Target: an endonuclease domain-containing protein from Streptomyces.

Target sequence: MYWCTCCQQELPLSDFRVDGQRGLPRSQCRLCAGIDLRAAKHQRSFIEILRLFKHQGFKCALCPVVHEHENGLHLDHDHKCCPNKGESCGKCIRGLLCWGCNAGAIPWYERIRGVHLPYEPLESYLDRPPALVIGLITRDA

Starting minibinder sequence: NRRREARRRIVREAIRRLRRFIRLLRRLLRRLLRSPAGAGTARYRSRIQEYRYSIEFAEGFIAALEQ

In silico complex, binder last:
């Protein structure tokens, strides 16, 4: 068992990246390191991204599947604002989604939005995404 | 008219791409189920559930679009 200095828990070695061959584990677990990476990629702080995770209960915003680790959740953003995958200005982030919703459901719904009848829960998510609900982004500016 | 035809074209393309996505998910799921290396772990179970749910969701979405 090894200590994560960020989340302050004793975790198995498998929850840590290990530097080099037979090196010691890093000080942060994979979950905390993943939050830092998302924060850096999206011009946000660790605490802001952690708030989003906590708000969503560490689950995809669209599906009932329980994700016991952060590697299963991707930070969605409006690609019309920031076209690059996996990074953004931080003002167009929406929520945390599993790979299937992030790569499939949301992109394809956006292509037909306004052309076809609204399809729940996708319409509600795009109308009021988690990042908007908790005040990380605004629509007025 | 041209607007209805354009709308139908967009919907048909969405259906085609959703079907390709389902085929990808089924391939990934088969590969994961054949691999003994993660069997019984929480990550393995979550990934299986994610692929299965995504397939079911995409199938339901296609059915709605075909109405």
């Amino acid at each position: 068992m090894y200590w994560c200095t960020c989340c302050q828990q004793e975790l198995p070695l498998s929850d840590f990246r290990v530097d080099g061959q037979r090196g010691l584990p890093r000080s942060q677990c994979r979950l905390c390191a993943g939050i830092d990476l998302r924060a850096a990629k999206h011009q946000r702080s660790f605490i802001e991204i952690l708030r989003l995770f906590k708000h969503q209960g560490f689950k995809c915003a669209l599906c009932p599947v329980v994700h016991e680790h952060e590697n299963g959740l991707h930070l969605d953003h409006d690609h019309k604002c920031c076209p690059n995958k996996g990074e953004s200005c931080g003002k167009c982030i929406r929520g945390l989604l599993c790979w299937g919703c992030n790569a499939g459901a949301i992109p394809w719904y956006e292509r037909i939005r306004g052309v076809h009848l609204p399809y729940e829960p996708l319409e509600s998510y795009l109308d009021r995404p988690p990042a908007l609900v908790i005040g990380l982004i605004t629509r007025d500016a | 008219n041209r607007r209805r035809e354009a709308r139908r074209r967009i919907v048909r393309e969405a259906i085609r791409r959703l079907r390709r996505f389902i085929r990808l998910l089924r391939r990934l799921l088969r590969r994961l189920l054949r691999s003994p290396a993660g069997a019984g772990t929480a990550r393995y179970r979550s990934r299986i559930q994610e692929y299965r749910y995504s397939i079911e969701f995409a199938e339901g979405f296609i059915a709605a679009l075909e109405q």

All structures and binding outcomes below are computed predictions, and none has been tested experimentally.

## Trial 1: L18I

With L18I, predicted affinity rises over that of the starting design. The start has no reliably modelled binding position, whereas the variant docks with I18, in the binder's first helix, against target W108. The branched side chain may sit better on the indole ring in this background. L18I becomes the reference, the best design so far, on which further edits are made.

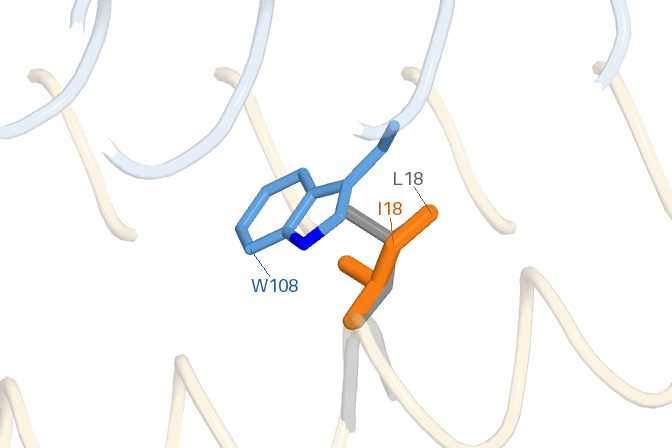
L18I beside target W108, with the old side chain in gray, the new one in orange and the target residue in blue. Dashes in these pictures mark polar contacts in a single prediction; the text counts only contacts that most of the models share.

## Trial 2: I18T

The I18T variant is predicted to bind more weakly than the reference. I18 rests on target W108, but with threonine the binder's placement becomes uncertain. Threonine is also branched, yet smaller and polar, which suggests that this site needs more nonpolar surface. I18 stays.

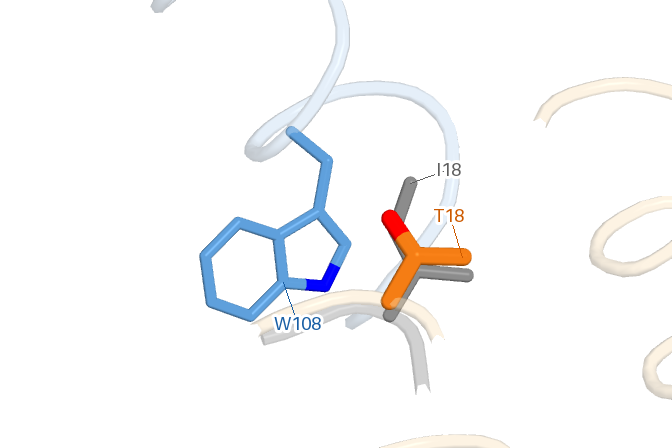
I18T next to target W108.

## Trial 3: R7E+F61I

Predicted affinity falls sharply with R7E+F61I. In the reference, binder R7 touches target V115, and F61 in the second helix lies among target Y109, I112 and Y119. The variant has no dependable docked arrangement. Removing a ring from this hydrophobic patch is a plausible cause, although the charge reversal at position 7 may also contribute. Both edits are dropped.

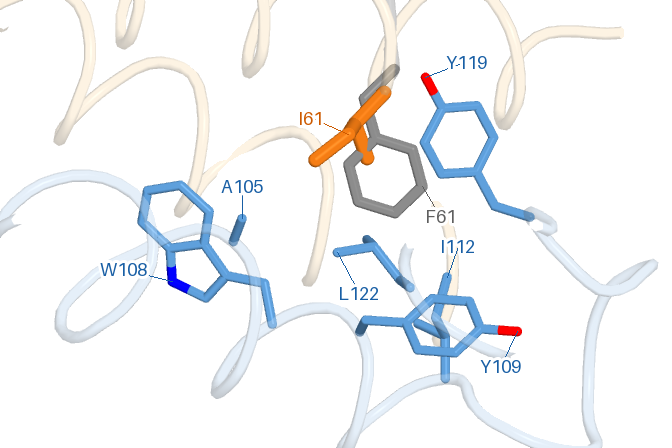
F61I among target A105, W108, Y109, I112, Y119 and L122.

## Trial 4: R17N+G60N

R17N+G60N outperforms the reference in silico. Binder R17 lies against target R111, bringing positive charges together, while the shorter, neutral N17 meets target W108 instead. Position 60 only grazes target Y119 before and after. Relief of repulsion is the likelier explanation, though the edits are not tested separately. Both enter the reference.

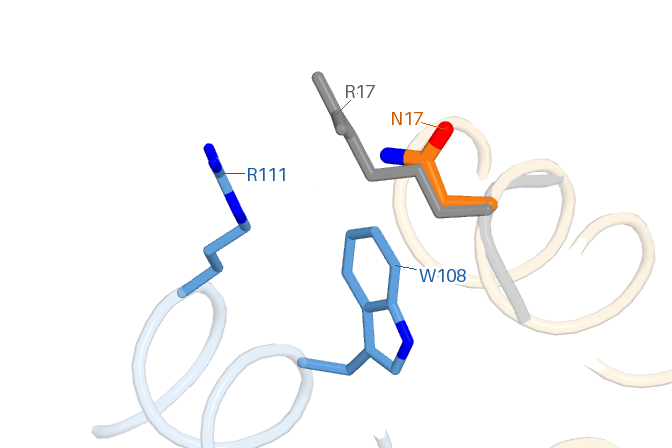
R17N near target W108 and R111.

## Trial 5: R47H+N60I+F61R

The design carrying R47H+N60I+F61R is expected to be a much weaker binder. It can no longer be placed reliably on the target. In the reference, R47 has no persistent partner and N60 brushes target Y119, but F61 nestles against target Y109, I112, Y119 and L122. A charge would probably be costly there, although any of these edits could matter. None is kept.

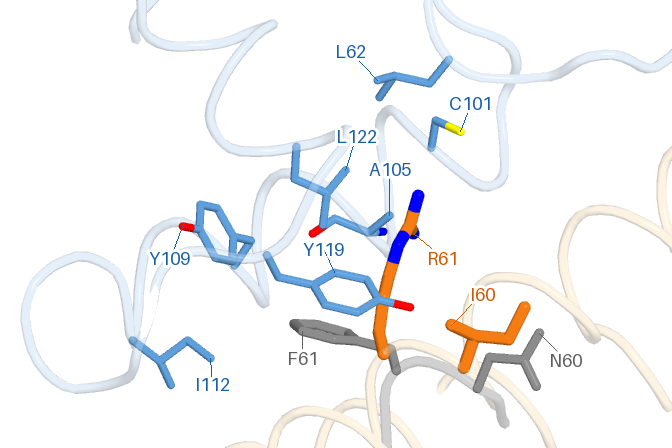
F61R+N60I laid onto the reference pose, with target L62, C101, A105, Y109, I112, Y119 and L122.

## Trial 6: R47A

For R47A, predicted affinity is much lower. Neither arginine nor alanine at this second-helix position touches the target consistently, so the local contacts do not explain the result. Elsewhere, binder F21 loses its contact with target A103, which may reflect an indirect shift in docking. R47 is retained.

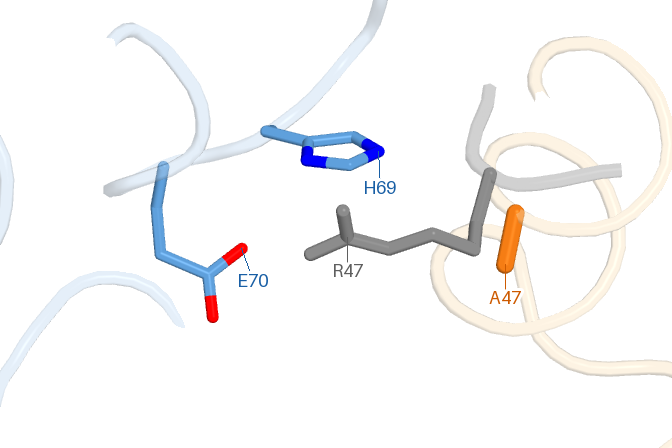
R47A with target H69 and E70.

## Trial 7: L25V+E50D+Y51L

L25V+E50D+Y51L underperforms in silico. Binder E50 lies against target H67 and C98 and hydrogen-bonds to the backbone of target W99 and G100; the shorter D50 only skims target V65, C98 and W99. Positions 25 and 51 still touch W99. Binder S46, Y53 and F57 also lose their respective contacts with target V66, C63 and P121. Reduced reach at position 50 may loosen the second helix, but its effect is not isolated. The reference stands.

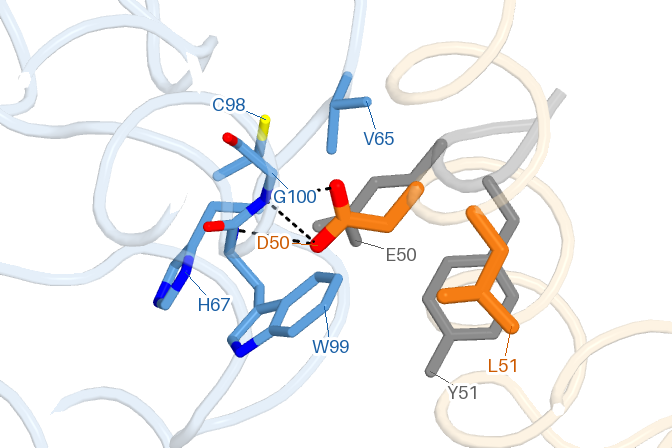
E50D+Y51L beside target V65, H67, C98, W99 and G100.

## Trial 8: S46G+E50M

The S46G+E50M variant is predicted to bind more tightly. M50 trades the glutamate's hydrogen bonds for packing against target V65, N71, C98 and W99, a partly nonpolar surface that plausibly suits a flexible thioether. The hydrogen bond from binder S46 to the target V66 backbone gives way to one between the G46 backbone and target N71.

Binder A14 now reaches target W108 and binder R47 hydrogen-bonds to the target E70 backbone, while binder Y53 leaves target C63. Both edits are carried forward, with the credit undivided.

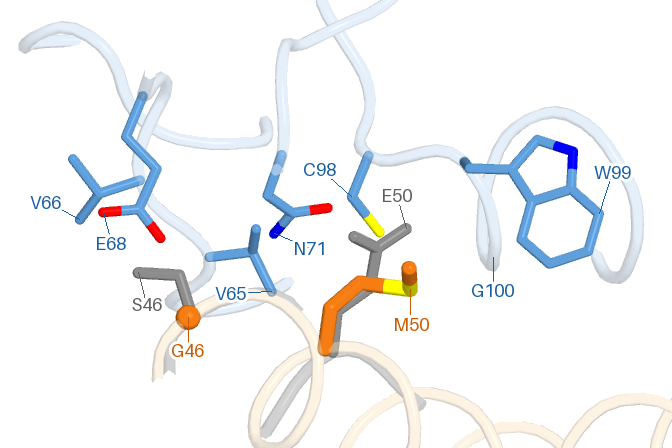
E50M+S46G with target V65, V66, E68, N71, C98, W99 and G100.

## Trial 9: G46N+M50I

With G46N+M50I, predicted affinity falls steeply. N46 lacks the hydrogen bond to target N71 and scarcely reaches target E68. Of the methionine's target partners, I50 keeps only V65, and binder R47 loses its bond to target E70. Isoleucine may be too short to span this surface, or asparagine may fit poorly where glycine sat. Neither edit is adopted.

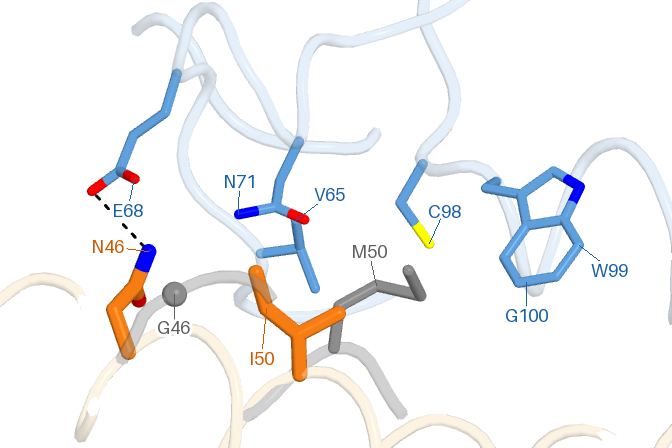
M50I+G46N near target V65, E68, N71, C98, W99 and G100.

## Trial 10: M50L+F61Y

M50L+F61Y underperforms the reference in silico by a wide margin. Although both edits are conservative, no trustworthy complex emerges. Leucine may not reproduce the reach of M50 toward target C98 and W99, and the tyrosine hydroxyl may be unwelcome where F61 meets target I112 and L122. The trial cannot distinguish these possibilities, and M50 and F61 remain.

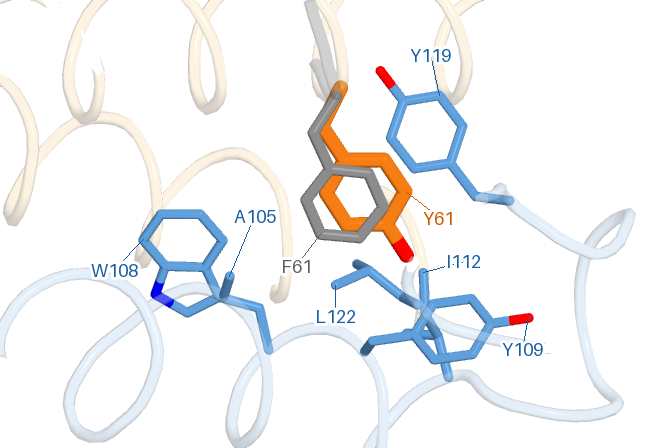
F61Y among target A105, W108, Y109, I112, Y119 and L122.

## Trial 11: I18L+Y44Q+A58I

Predicted affinity is higher for I18L+Y44Q+A58I. The restored L18 contacts target W108, as I18 does, so isoleucine is not required there. Q44 gives up the tyrosine's contact with target E70, and I58 lightly touches target G100 and A105, where alanine has no lasting contact.

Binder E13 and F57 gain contacts with target W108 and L62, respectively, while binder L24, R47 and M50 lose theirs with target W99, E70 and N71. The helices may settle differently, but these mixed changes single out no edit. All three join the reference.

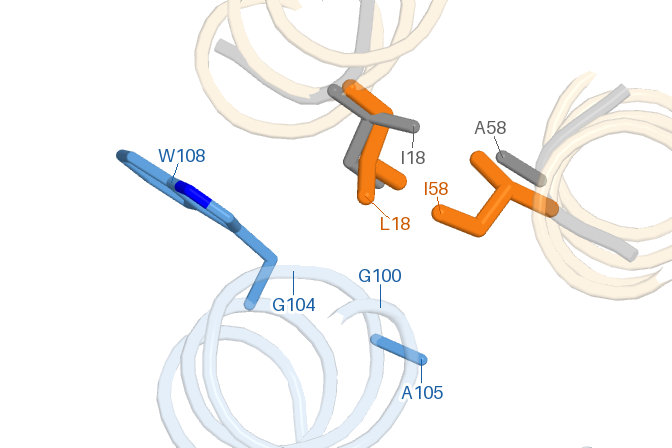
I18L+A58I with target G100, G104, A105 and W108.

## Trial 12: R2L

R2L leaves predicted affinity essentially unchanged. Position 2 lies at the start of the first helix, and neither residue engages the target steadily, which probably explains why losing the charge matters little. The reference keeps R2.

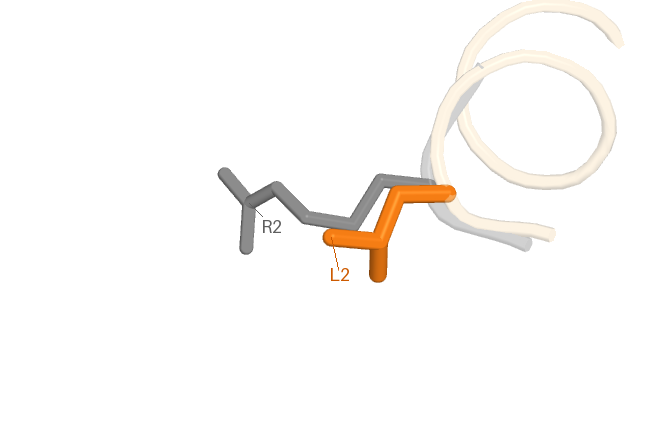
R2L, with no target residue near enough to be drawn.

## Trial 13: L25F+M50Q

The L25F+M50Q variant is predicted to bind about as tightly as the reference. The larger F25 keeps target W99 and adds G100, whereas the polar Q50 retains target V65 but loses C98 and W99. Binder L24 gains target W99 and binder F57 gains target C101, but binder F21 parts from target W99 and G100. Gains and losses may cancel. The edits are not carried forward.

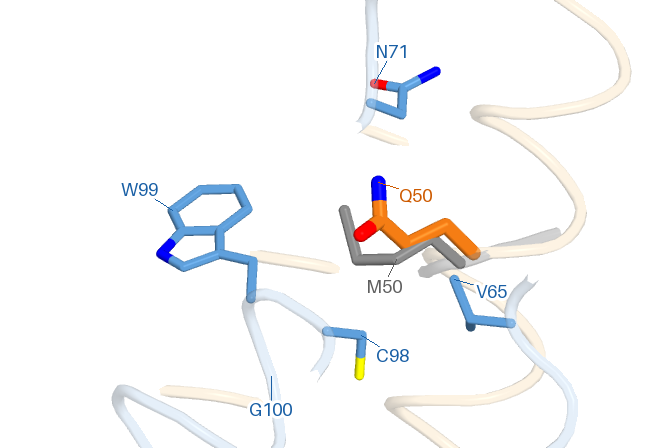
M50Q beside target V65, N71, C98, W99 and G100.

## Trial 14: R7F+L18Y

With R7F+L18Y, the design is expected to be a far weaker binder. F7 touches target V115 just as R7 does. Y18 keeps target W108, adds packing against A105 and hydrogen-bonds to the backbone of A105 and Y109. These contacts do not account for the loss; crowding by the ring or removal of the arginine's charge could contribute. Both edits are discarded.

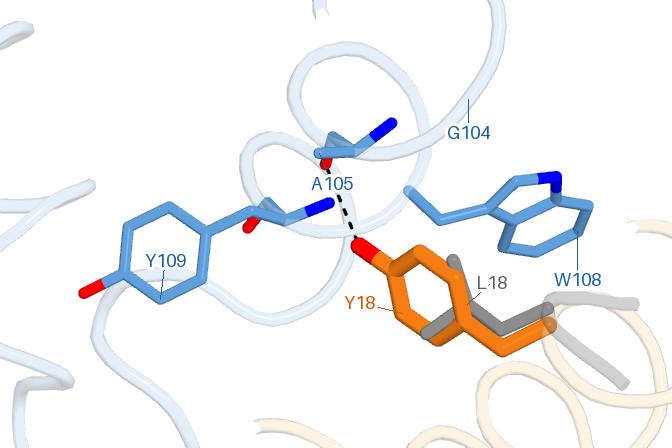
L18Y with target G104, A105, W108 and Y109.

## Trial 15: L25P+R47N

L25P+R47N performs on a par with the reference in silico. P25 still meets target W99, while N47 loses the contact that R47 now makes with target N71. Binder S54 gains a hydrogen bond to the target G100 backbone and binder F57 reaches target C101, but binder L28, R43 and M50 separate from target W99, E70 and C98, respectively. Proline usually strains a helix, so the even result is surprising, although the new contacts may compensate. The reference is unchanged.

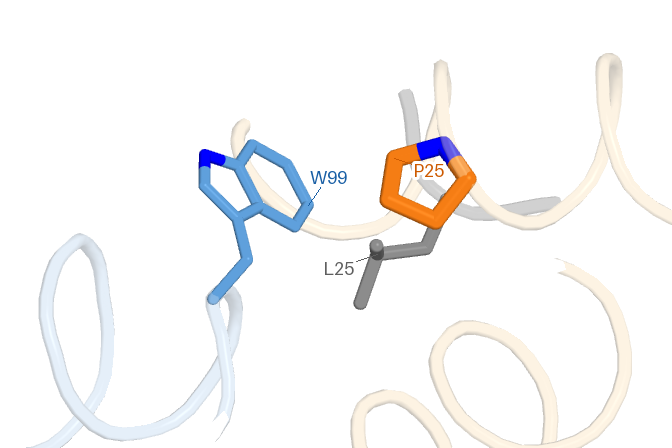
L25P next to target W99.

## Trial 16: F21L+S54K

Predicted affinity is far lower with F21L+S54K. The binder's F21 ring covers target W99, G100, A103 and G104, whereas L21 reaches only W99. S54 sits at the edge of target C98, G100 and C101, and the longer K54 presses on C98. Binder L24 gains target W99, but binder L28, R43 and M50 lose the same contacts as in trial 15. Leucine may cover the glycine-rich surface poorly, and lysine may crowd it. Neither edit is retained.

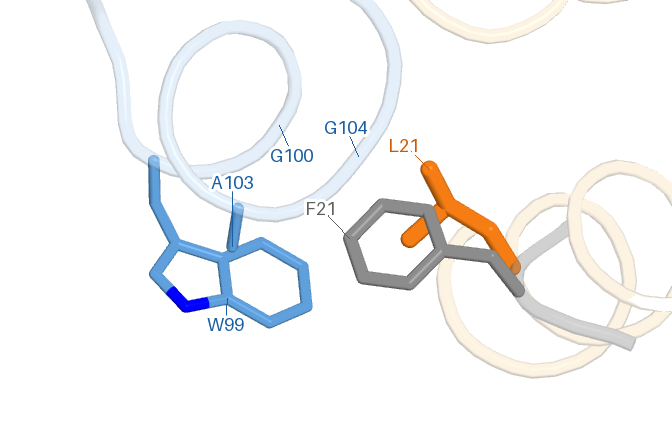
F21L over target W99, G100, A103 and G104.

## Trial 17: M50Y+F57M

The M50Y+F57M variant is predicted to bind more weakly. Y50 keeps target V65, C98 and W99, adding N71 and a hydrogen bond to the W99 backbone. However, binder F57 spans target L62, A105, P121 and L122, of which M57 retains only L122. Binder F61 picks up target A105. Lost ring coverage at position 57 may outweigh the gains, though a cost from Y50 cannot be excluded. Both edits are set aside.

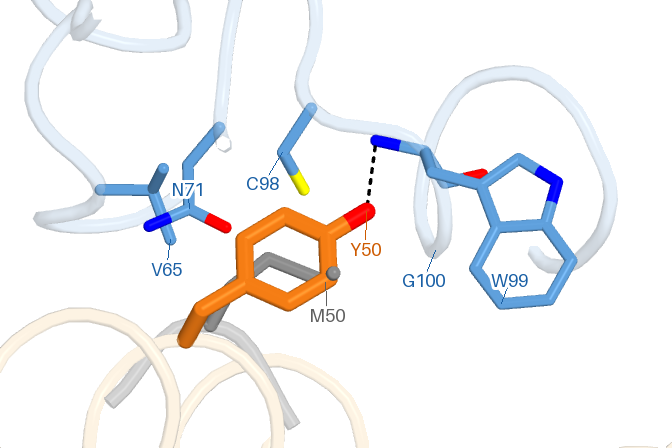
M50Y beside target V65, N71, C98, W99 and G100.

## Final design

The best design is the reference from trial 11, which is expected to be a much stronger binder than the start and has a confidently modelled interface. It carries R17N+Y44Q+S46G+E50M+A58I+G60N, with position 18 back at leucine.

Final sequence: NRRREARRRIVREAIRNLRRFIRLLRRLLRRLLRSPAGAGTARQRGRIQMYRYSIEFIENFIAALEQ

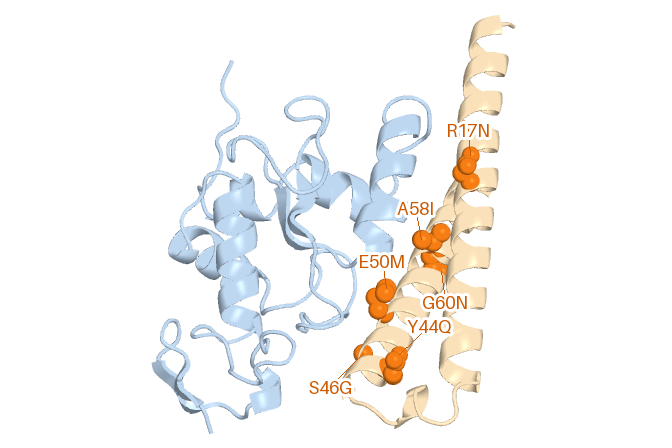
The final complex, with the target in pale blue, the binder in pale orange and side chains that differ from the start as orange spheres.

## What the target favors

The predictions favor a largely hydrophobic face spread over both binder helices. On the first, leucine or isoleucine at position 18 meets target W108, the F21 ring covers the small target residues G100, A103 and G104, and L25 and L28 contact target W99. Near target R111, the favored design has a neutral N17 and a salt bridge from E13.

On the second helix, the predictions favor phenylalanine at positions 57 and 61, facing the target patch around L62, Y109, I112, Y119 and L122. They also favor glycine at 46 paired with a flexible methionine at 50, which spans target V65, C98 and W99, although glutamine is tolerated alongside L25F. Binder R43 forms a salt bridge with target E70. R47 is worth keeping despite its sparse contacts, since alanine is strongly disfavored, though asparagine is tolerated alongside L25P.

The predictions argue directly against threonine at 18. From combined edits only, they also argue against a positive charge at 17, tyrosine at 18, aspartate or branched side chains at 50, lysine at 54, and replacing F21, F57 or F61. Extra contacts and hydrogen bonds do not by themselves ensure higher predicted affinity.